# Side-chain replacements in a minibinder against a putative quinol monooxygenase

The target was a putative quinol monooxygenase from Pseudomonadota. Its site was a mostly helical surface, with a hydrophobic patch bordered by polar and charged residues.

Target sequence: MPDGAYSVVAEVRAKPSKERALREATLSLVALVRSDPKNLVYFFQEDRETPGRFIFYEIFATRDDFEAHNAMPYVQQWFGRLPELAEGGVVVRRLEILGHGGG

Starting binder, 93 residues: SIFELIKRDLRQVEALARELQRLSRRVKREGGKASPAAKREAADIERRIKRVEDRRDRHLEQGRKEGLTDAQWGELFDLAFTVADIYADAMDN

This is the structural model for those sequences.
């Protein structure tokens, strides 16, 4: 894990009856992100107890890498679809990693 | 161009996803339980999808390095969305 790595947790909630549509739209985003080396960690996840509540765990080497990722047109296009698919916006937390225990 | 190569890859995944969708619908019409032959056919289609996706990923990395226009990235996103929708429909049946 690089010193000063830029960690992000983001949450998005699907509108009622839009759970599958949001999941699929986001999986198409993930497909375009999959090979981008800026994304040291990029997990798209669904809450096991709340269908339609999705959480991203993301780690970038720097803030600039995170901002470059977010500026990609396909990421901006995904944000543009959220009014139709999601309840509210994306809740984002920008985090400093203070310690870690894995390999 | 790298844009056209990525687009070709996505269209190939789309075509394979549609093959999987047709197979899934056939299984559903026949009572919903895939025969061993249908399971082998599905597995073959999924292996072919994986190969195209790996090639797509290599082309996407190159596209990011060379740079594509916003309109080109938007077109790729729309196509990827179509593919995801077809694939999800195939897996639900």

Target Leu29, Leu32, Tyr74 and Trp78 formed the patch, with Arg20, Glu24, Arg34, Ser35 and Arg81 around it. The binder faced the site with helices 2 and 3. All structures and binding changes here were computed from predicted interfaces, not measured. Each mutant was made from and compared with the reference, meaning the best design so far, initially the starting binder.

## Asp78 to Leu

Binder Asp78, on helix 3, hydrogen-bonded to target Gln77 and formed a salt bridge with target Arg81. Its replacement by Leu was expected to weaken binding. The mutant could not be placed reliably on the target. Leucine can make neither polar interaction, which probably explained the loss.

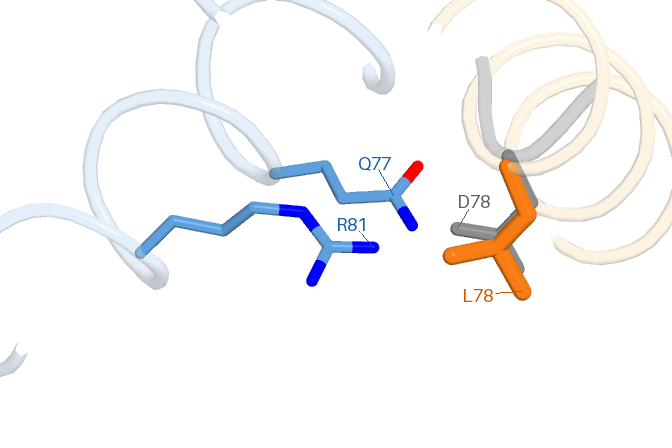
Binder Asp78 to Leu overlaid on the reference pose near target Gln77 and Arg81, with the old side chain gray, the new one orange and target residues blue. Dashes in these pictures mark polar contacts in a single prediction; the text goes by what most predictions agree on, which may be fewer bonds.

## Asp85 to Arg

Binder Asp85, on helix 3, lay near the like charge of target Glu24. The Arg85 mutant looked like neither a better nor a worse binder than the reference in the prediction. Arginine rested against Glu24, and backbone hydrogen bonds to target Ser28 appeared elsewhere. Relieving the repulsion apparently brought little net benefit, and Asp85 stayed.

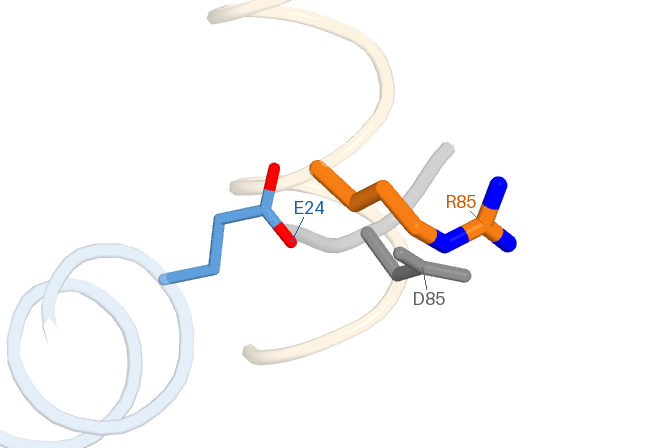
Binder Asp85 to Arg beside target Glu24.

## Ala84 to Lys

Binder Ala84, on helix 3, only grazed target Glu24 and Ser28. With Lys there, the modelled complex appeared less stable than the reference. No dependable arrangement emerged. Although lysine might have paired with Glu24, its length may have been hard to accommodate.

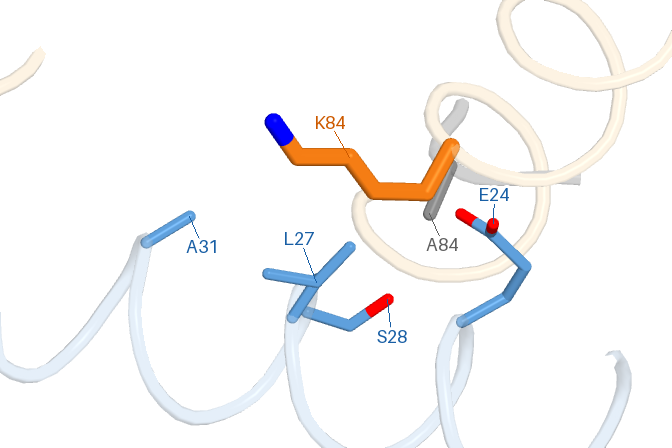
Binder Ala84 to Lys with target Glu24, Leu27, Ser28 and Ala31.

## Arg64 to Glu

Binder Arg64, on helix 2, hydrogen-bonded to the backbone of target Leu32 and Ser35 and to the Ser35 side chain, and lay against target Asp36. Replacement by Glu was expected to weaken binding. The mutant's position was uncertain. Glutamate cannot donate those hydrogen bonds and may also have been repelled by Asp36.

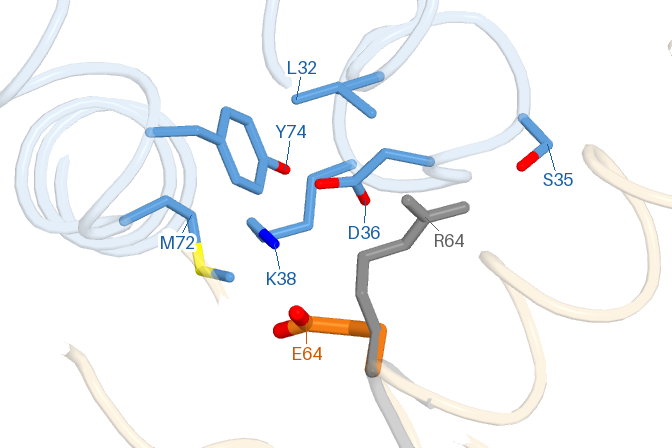
Binder Arg64 to Glu overlaid on the reference pose near target Leu32, Ser35 and Asp36.

## Gly74 to Pro

Binder Gly74, within helix 3, made marginal contact with target Gln77. The Pro74 mutant was predicted to be a worse binder than the reference. Its contacts could not be assigned with confidence. Proline lacks the amide hydrogen used in helical bonding and plausibly distorted this stretch.

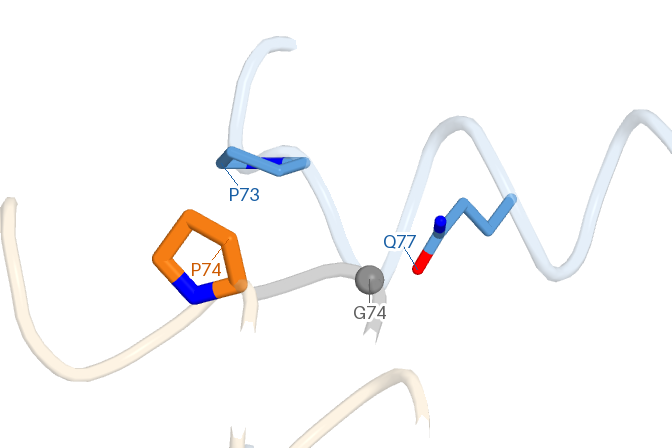
Binder Gly74 to Pro beside target Pro73 and Gln77.

## Phe77 to Leu

Binder Phe77, on helix 3, sat among target Leu29, Leu32, Tyr74, Gln77, Trp78 and Arg81. Carrying Leu instead, the computed complex appeared less stable than the reference. There was no reliable geometry to inspect, but the shorter, branched side chain may have filled the patch poorly.

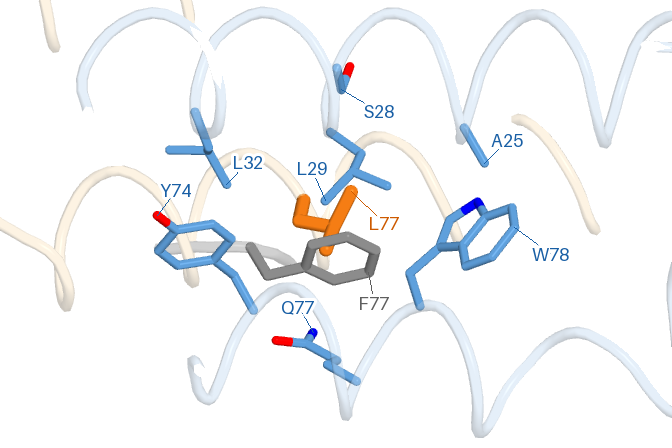
Binder Phe77 to Leu among target Leu29, Leu32, Tyr74 and Trp78.

## Asp92 to Asn

Binder Asp92, in the terminal loop, lay against target Arg20 and formed a salt bridge with it. Replacement by Asn was expected to leave binding about as it was. Asparagine held no persistent contact, and binder Ala88 lost its backbone hydrogen bond to Arg20. This peripheral pairing seemed to contribute little, and the reference was kept.

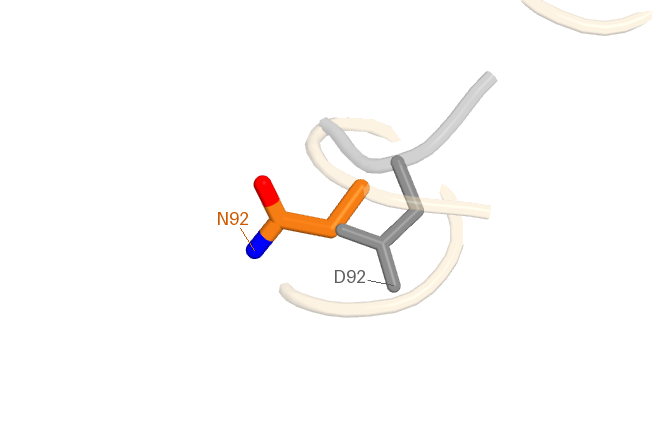
Binder Asp92 to Asn, with the old binder overlaid on the new pose and no target residue near enough to draw.

## Asp57 to Gln

Binder Asp57, on helix 2, met target Arg34 through a salt bridge and target Ser35 through a backbone hydrogen bond. In the prediction, the Gln57 mutant looked like a worse binder than the reference. Its placement was unresolved. Losing the charge that complemented Arg34 was a likely cause.

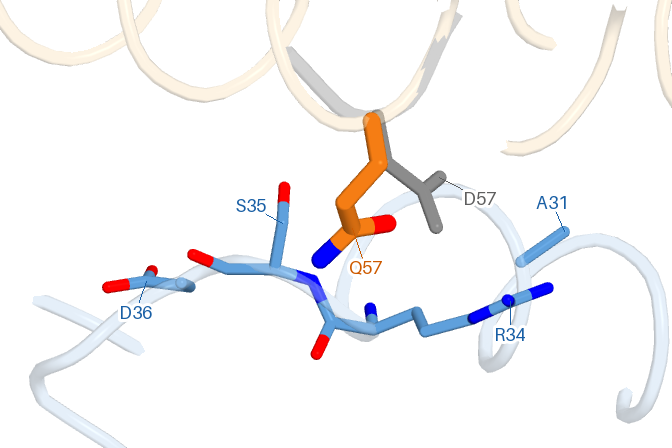
Binder Asp57 to Gln overlaid on the reference pose near target Arg34 and Ser35.

## Arg64 to Phe

Binder Arg64 still supplied hydrogen bonds to target Leu32 and Ser35, next to Asp36. With Phe in its place, the modelled complex appeared about as stable as the reference. The mutant had no trustworthy placement, so the tie was doubtful and contacts could not explain it. Arg64 was retained.

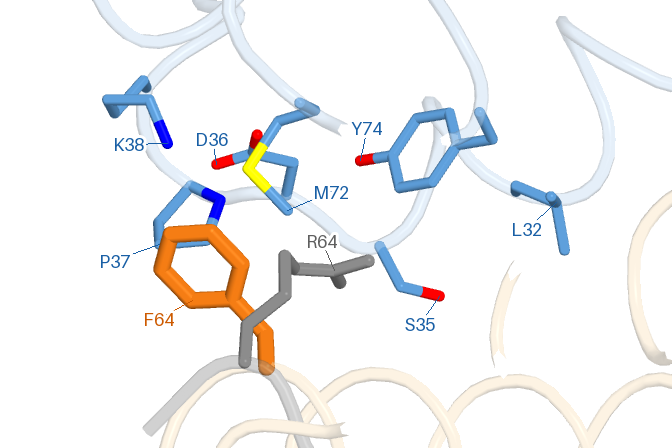
Binder Arg64 to Phe with target Leu32, Ser35, Asp36 and Tyr74.

## Glu61 to Leu

Binder Glu61, on helix 2, only brushed target Ser35. Replacement by Leu was expected to improve binding greatly. Leucine settled against Ser35. Binder Arg64 gained a hydrogen bond to target Tyr74, and binder Gly74 and Ala80 gained backbone hydrogen bonds to target Gln77 and Ser28, respectively. The salt bridge from binder Asp54 to target Arg34 was lost.

Burying an unpaired charge is costly, so a nonpolar, helix-favoring residue may have let both helices seat better. This mutant became the reference.

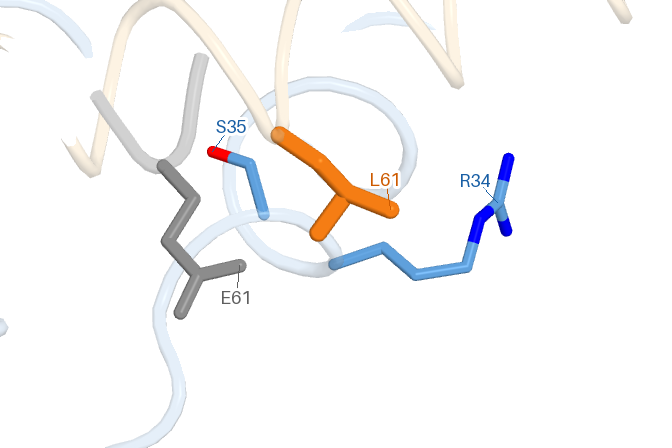
Binder Glu61 to Leu beside target Arg34 and Ser35.

## Ala80 to Gln

Binder Ala80, on helix 3, made a backbone hydrogen bond to target Ser28. The Gln80 mutant was predicted to be a far worse binder than the reference. Glutamine touched target Ser28 and Ala31, but the hydrogen bond disappeared. The added bulk probably obstructed the close approach of the helices.

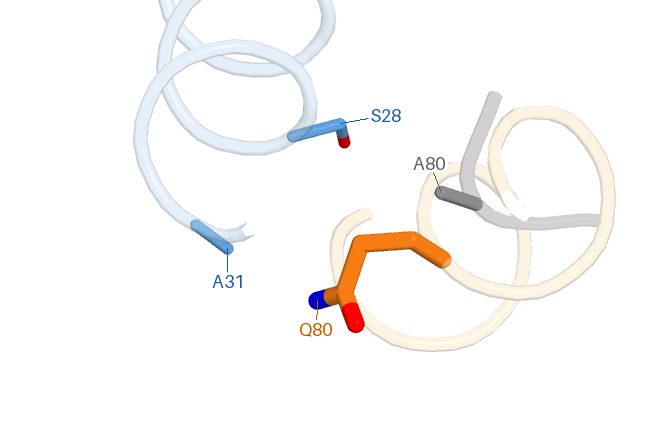
Binder Ala80 to Gln facing target Ser28 and Ala31.

## Trp73 to His

Binder Trp73, on helix 3, covered target Met72, Pro73 and Tyr74. Carrying His there, the computed complex appeared far less stable than the reference. No convincing binding mode emerged. The smaller, more polar ring presumably could not replace tryptophan's broad nonpolar face.

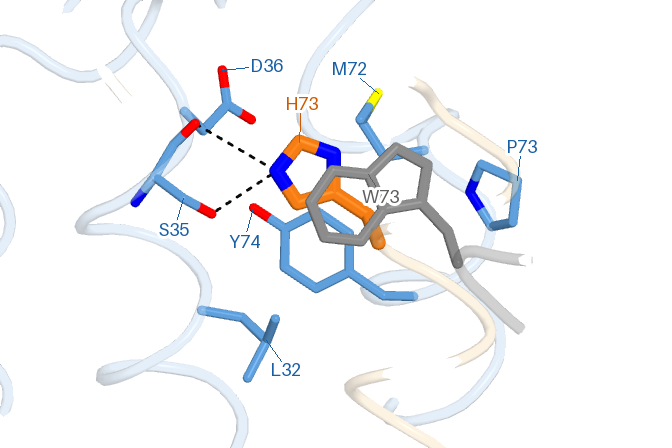
Binder Trp73 to His near target Met72, Pro73 and Tyr74.

## Leu60 to Asn

Binder Leu60, on helix 2, rested against target Leu32. Replacement by Asn was expected to weaken binding sharply. The mutant could not be positioned with confidence. Asparagine is a poor partner for leucine and a weaker helix former, and either property may have contributed.

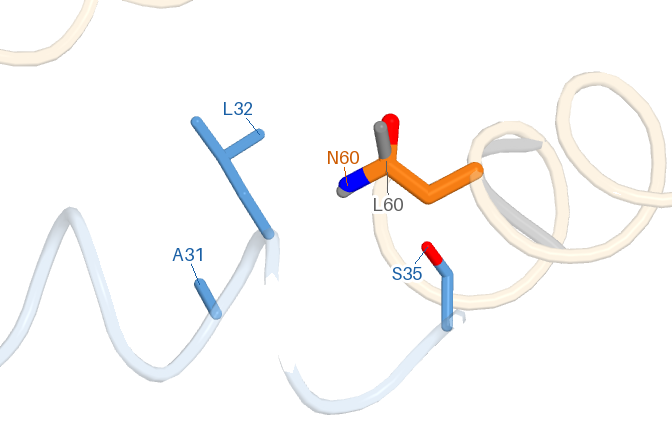
Binder Leu60 to Asn overlaid on the reference pose near target Ala31, Leu32 and Ser35.

## Ala88 to Gly

Binder Ala88, on helix 3, contacted target Arg20 and Glu24. As modelled, the Gly88 mutant looked like a worse binder than the reference. Glycine scarcely reached either residue, and binder Tyr87 lost contact with Glu24. Gains elsewhere, including a salt bridge from binder Arg64 to target Asp36, apparently did not offset the missing methyl group and a possibly looser helix.

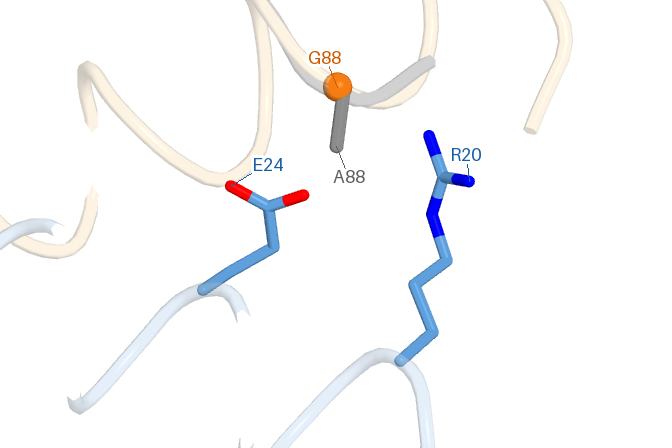
Binder Ala88 to Gly near target Arg20 and Glu24, with the old binder overlaid on the new pose.

## Phe81 to Leu

Binder Phe81, on helix 3, lay against target Ala25, Arg81 and Leu85. With Leu there, the predicted complex appeared more stable than the reference. Leucine kept the Ala25 and Arg81 contacts but not Leu85. Binder Trp73 now reached target Leu32, while binder Phe77 left target Arg81 and gained Ser28 and Leu29. The smaller side chain may have let these neighbors settle into the hydrophobic patch. Leu81 joined Leu61 in the reference.

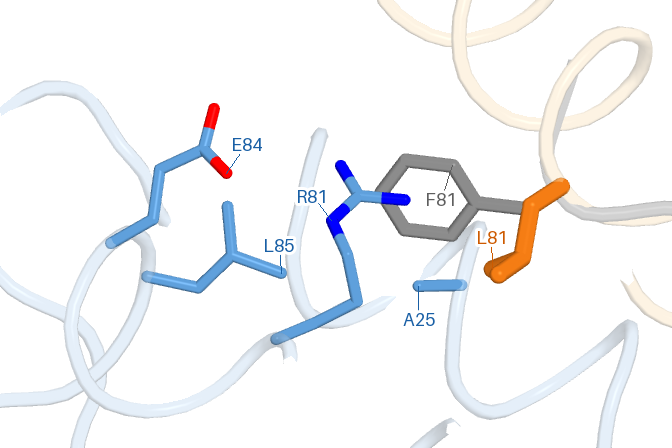
Binder Phe81 to Leu with target Ala25, Arg81 and Leu85.

## Phe77 to Met

Binder Phe77 now touched target Ser28, Leu29, Leu32, Tyr74, Gln77 and Trp78. Replacement by Met was expected to improve binding. Methionine kept all these partners except Ser28 and added none, so contacts alone did not explain the gain. Its long, flexible chain may have fitted better than a rigid ring or the branched leucine tried earlier. Met77 was carried forward.

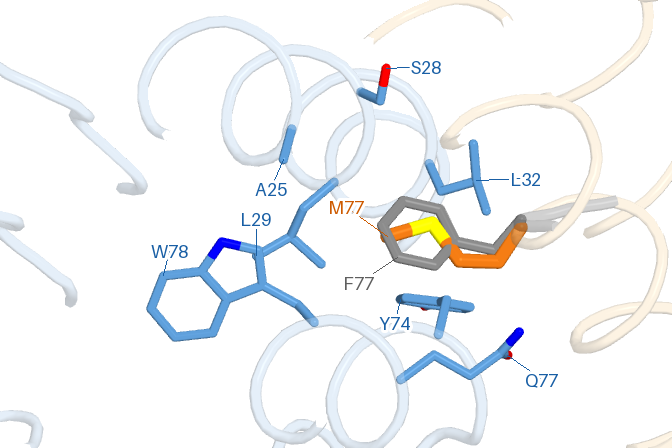
Binder Phe77 to Met among target Leu29, Leu32, Tyr74 and Trp78.

## Arg64 to Tyr

Binder Arg64 hydrogen-bonded to target Ser35, Tyr74 and the Leu32 backbone, alongside Asp36. The Tyr64 mutant looked like a far worse binder than the reference in the prediction. Tyrosine kept the bonds to Leu32 and Tyr74 and reached target Pro37, but lost the bond to Ser35. That loss, or the missing charge near Asp36, may have mattered. Since Phe had seemed neutral in the starting binder, any need for arginine possibly depended on the surrounding interface.

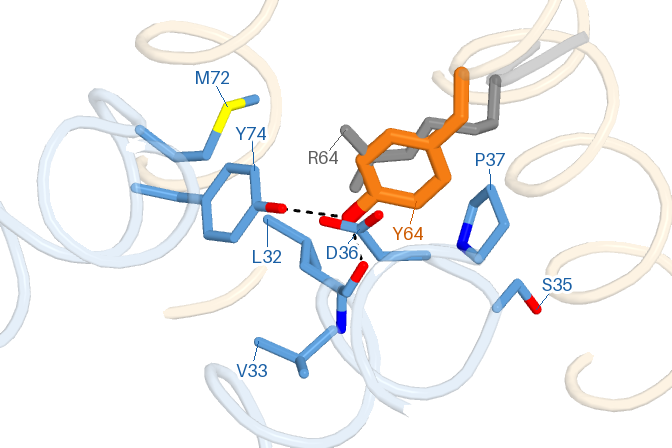
Binder Arg64 to Tyr with target Leu32, Ser35, Asp36, Pro37 and Tyr74.

## Met77 to Ile

Binder Met77 contacted target Leu29, Leu32, Tyr74, Gln77 and Trp78. Carrying Ile instead, the modelled complex appeared far less stable than the reference. Isoleucine no longer reached Leu29 or Trp78. Together with the Leu77 mutant, this suggested that the position needed reach as well as hydrophobicity.

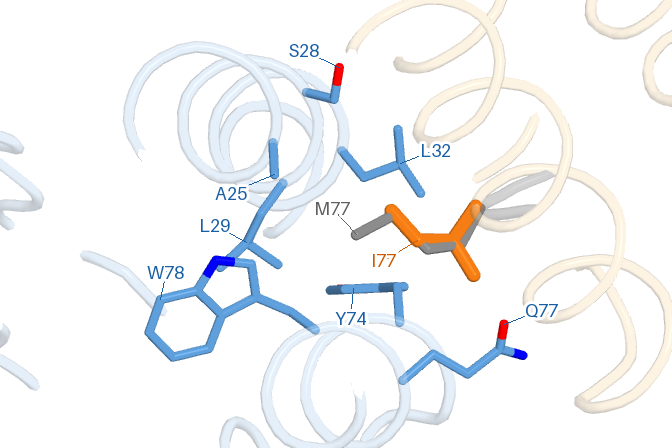
Binder Met77 to Ile among target Leu29, Leu32, Tyr74 and Trp78.

## The design with Glu61 to Leu, Phe77 to Met and Phe81 to Leu

The best design overall carried these three replacements. It was predicted to bind far better than the starting binder, and its interface was modelled with confidence.

Final sequence: SIFELIKRDLRQVEALARELQRLSRRVKREGGKASPAAKREAADIERRIKRVEDRRDRHLLQGRKEGLTDAQWGELMDLALTVADIYADAMDN

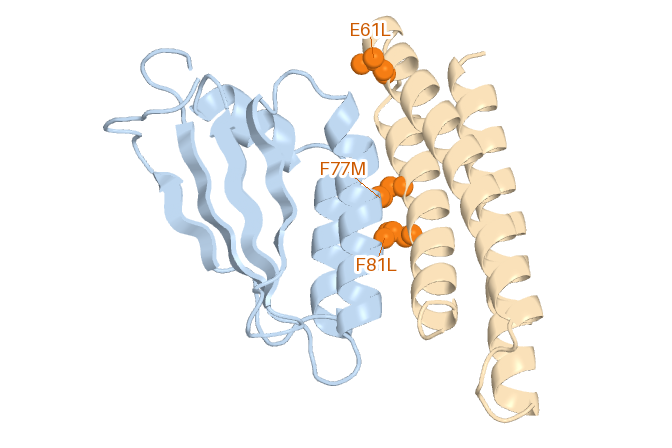
The final complex, with the target pale blue, the binder pale orange and side chains that differ from the start as orange spheres.

## What the target wanted from a binder

The predictions favored a closely fitted hydrophobic center. At binder position 77, long, unbranched Met reached target Leu29 and Trp78 and did better than Phe. Around it, they favored binder Trp73 across target Met72, Pro73 and Tyr74, binder Leu60 against target Leu32, and Leu over Phe at binder position 81. Leu was strongly preferred to Glu at binder position 61, perhaps indirectly, since it was not among the final design's steady contacts.

At the polar border, the predictions favored binder Asp57 opposite target Arg34, binder Arg64 bonding to target Leu32, Ser35 and Tyr74, and binder Asp78 bonding to target Gln77. Binder positions 85 and 92 tolerated the replacements tried in the starting design, although both aspartates formed salt bridges in the final one, with target Arg81 and Arg20, respectively.

Small residues suited the rest of helix 3's contact face. On the binder, the predictions argued against long side chains at Ala80 and Ala84, Pro at 74, Gly at 88, short branched residues at 77, a negative charge at 64, and more polar substitutes for Leu60 or Trp73.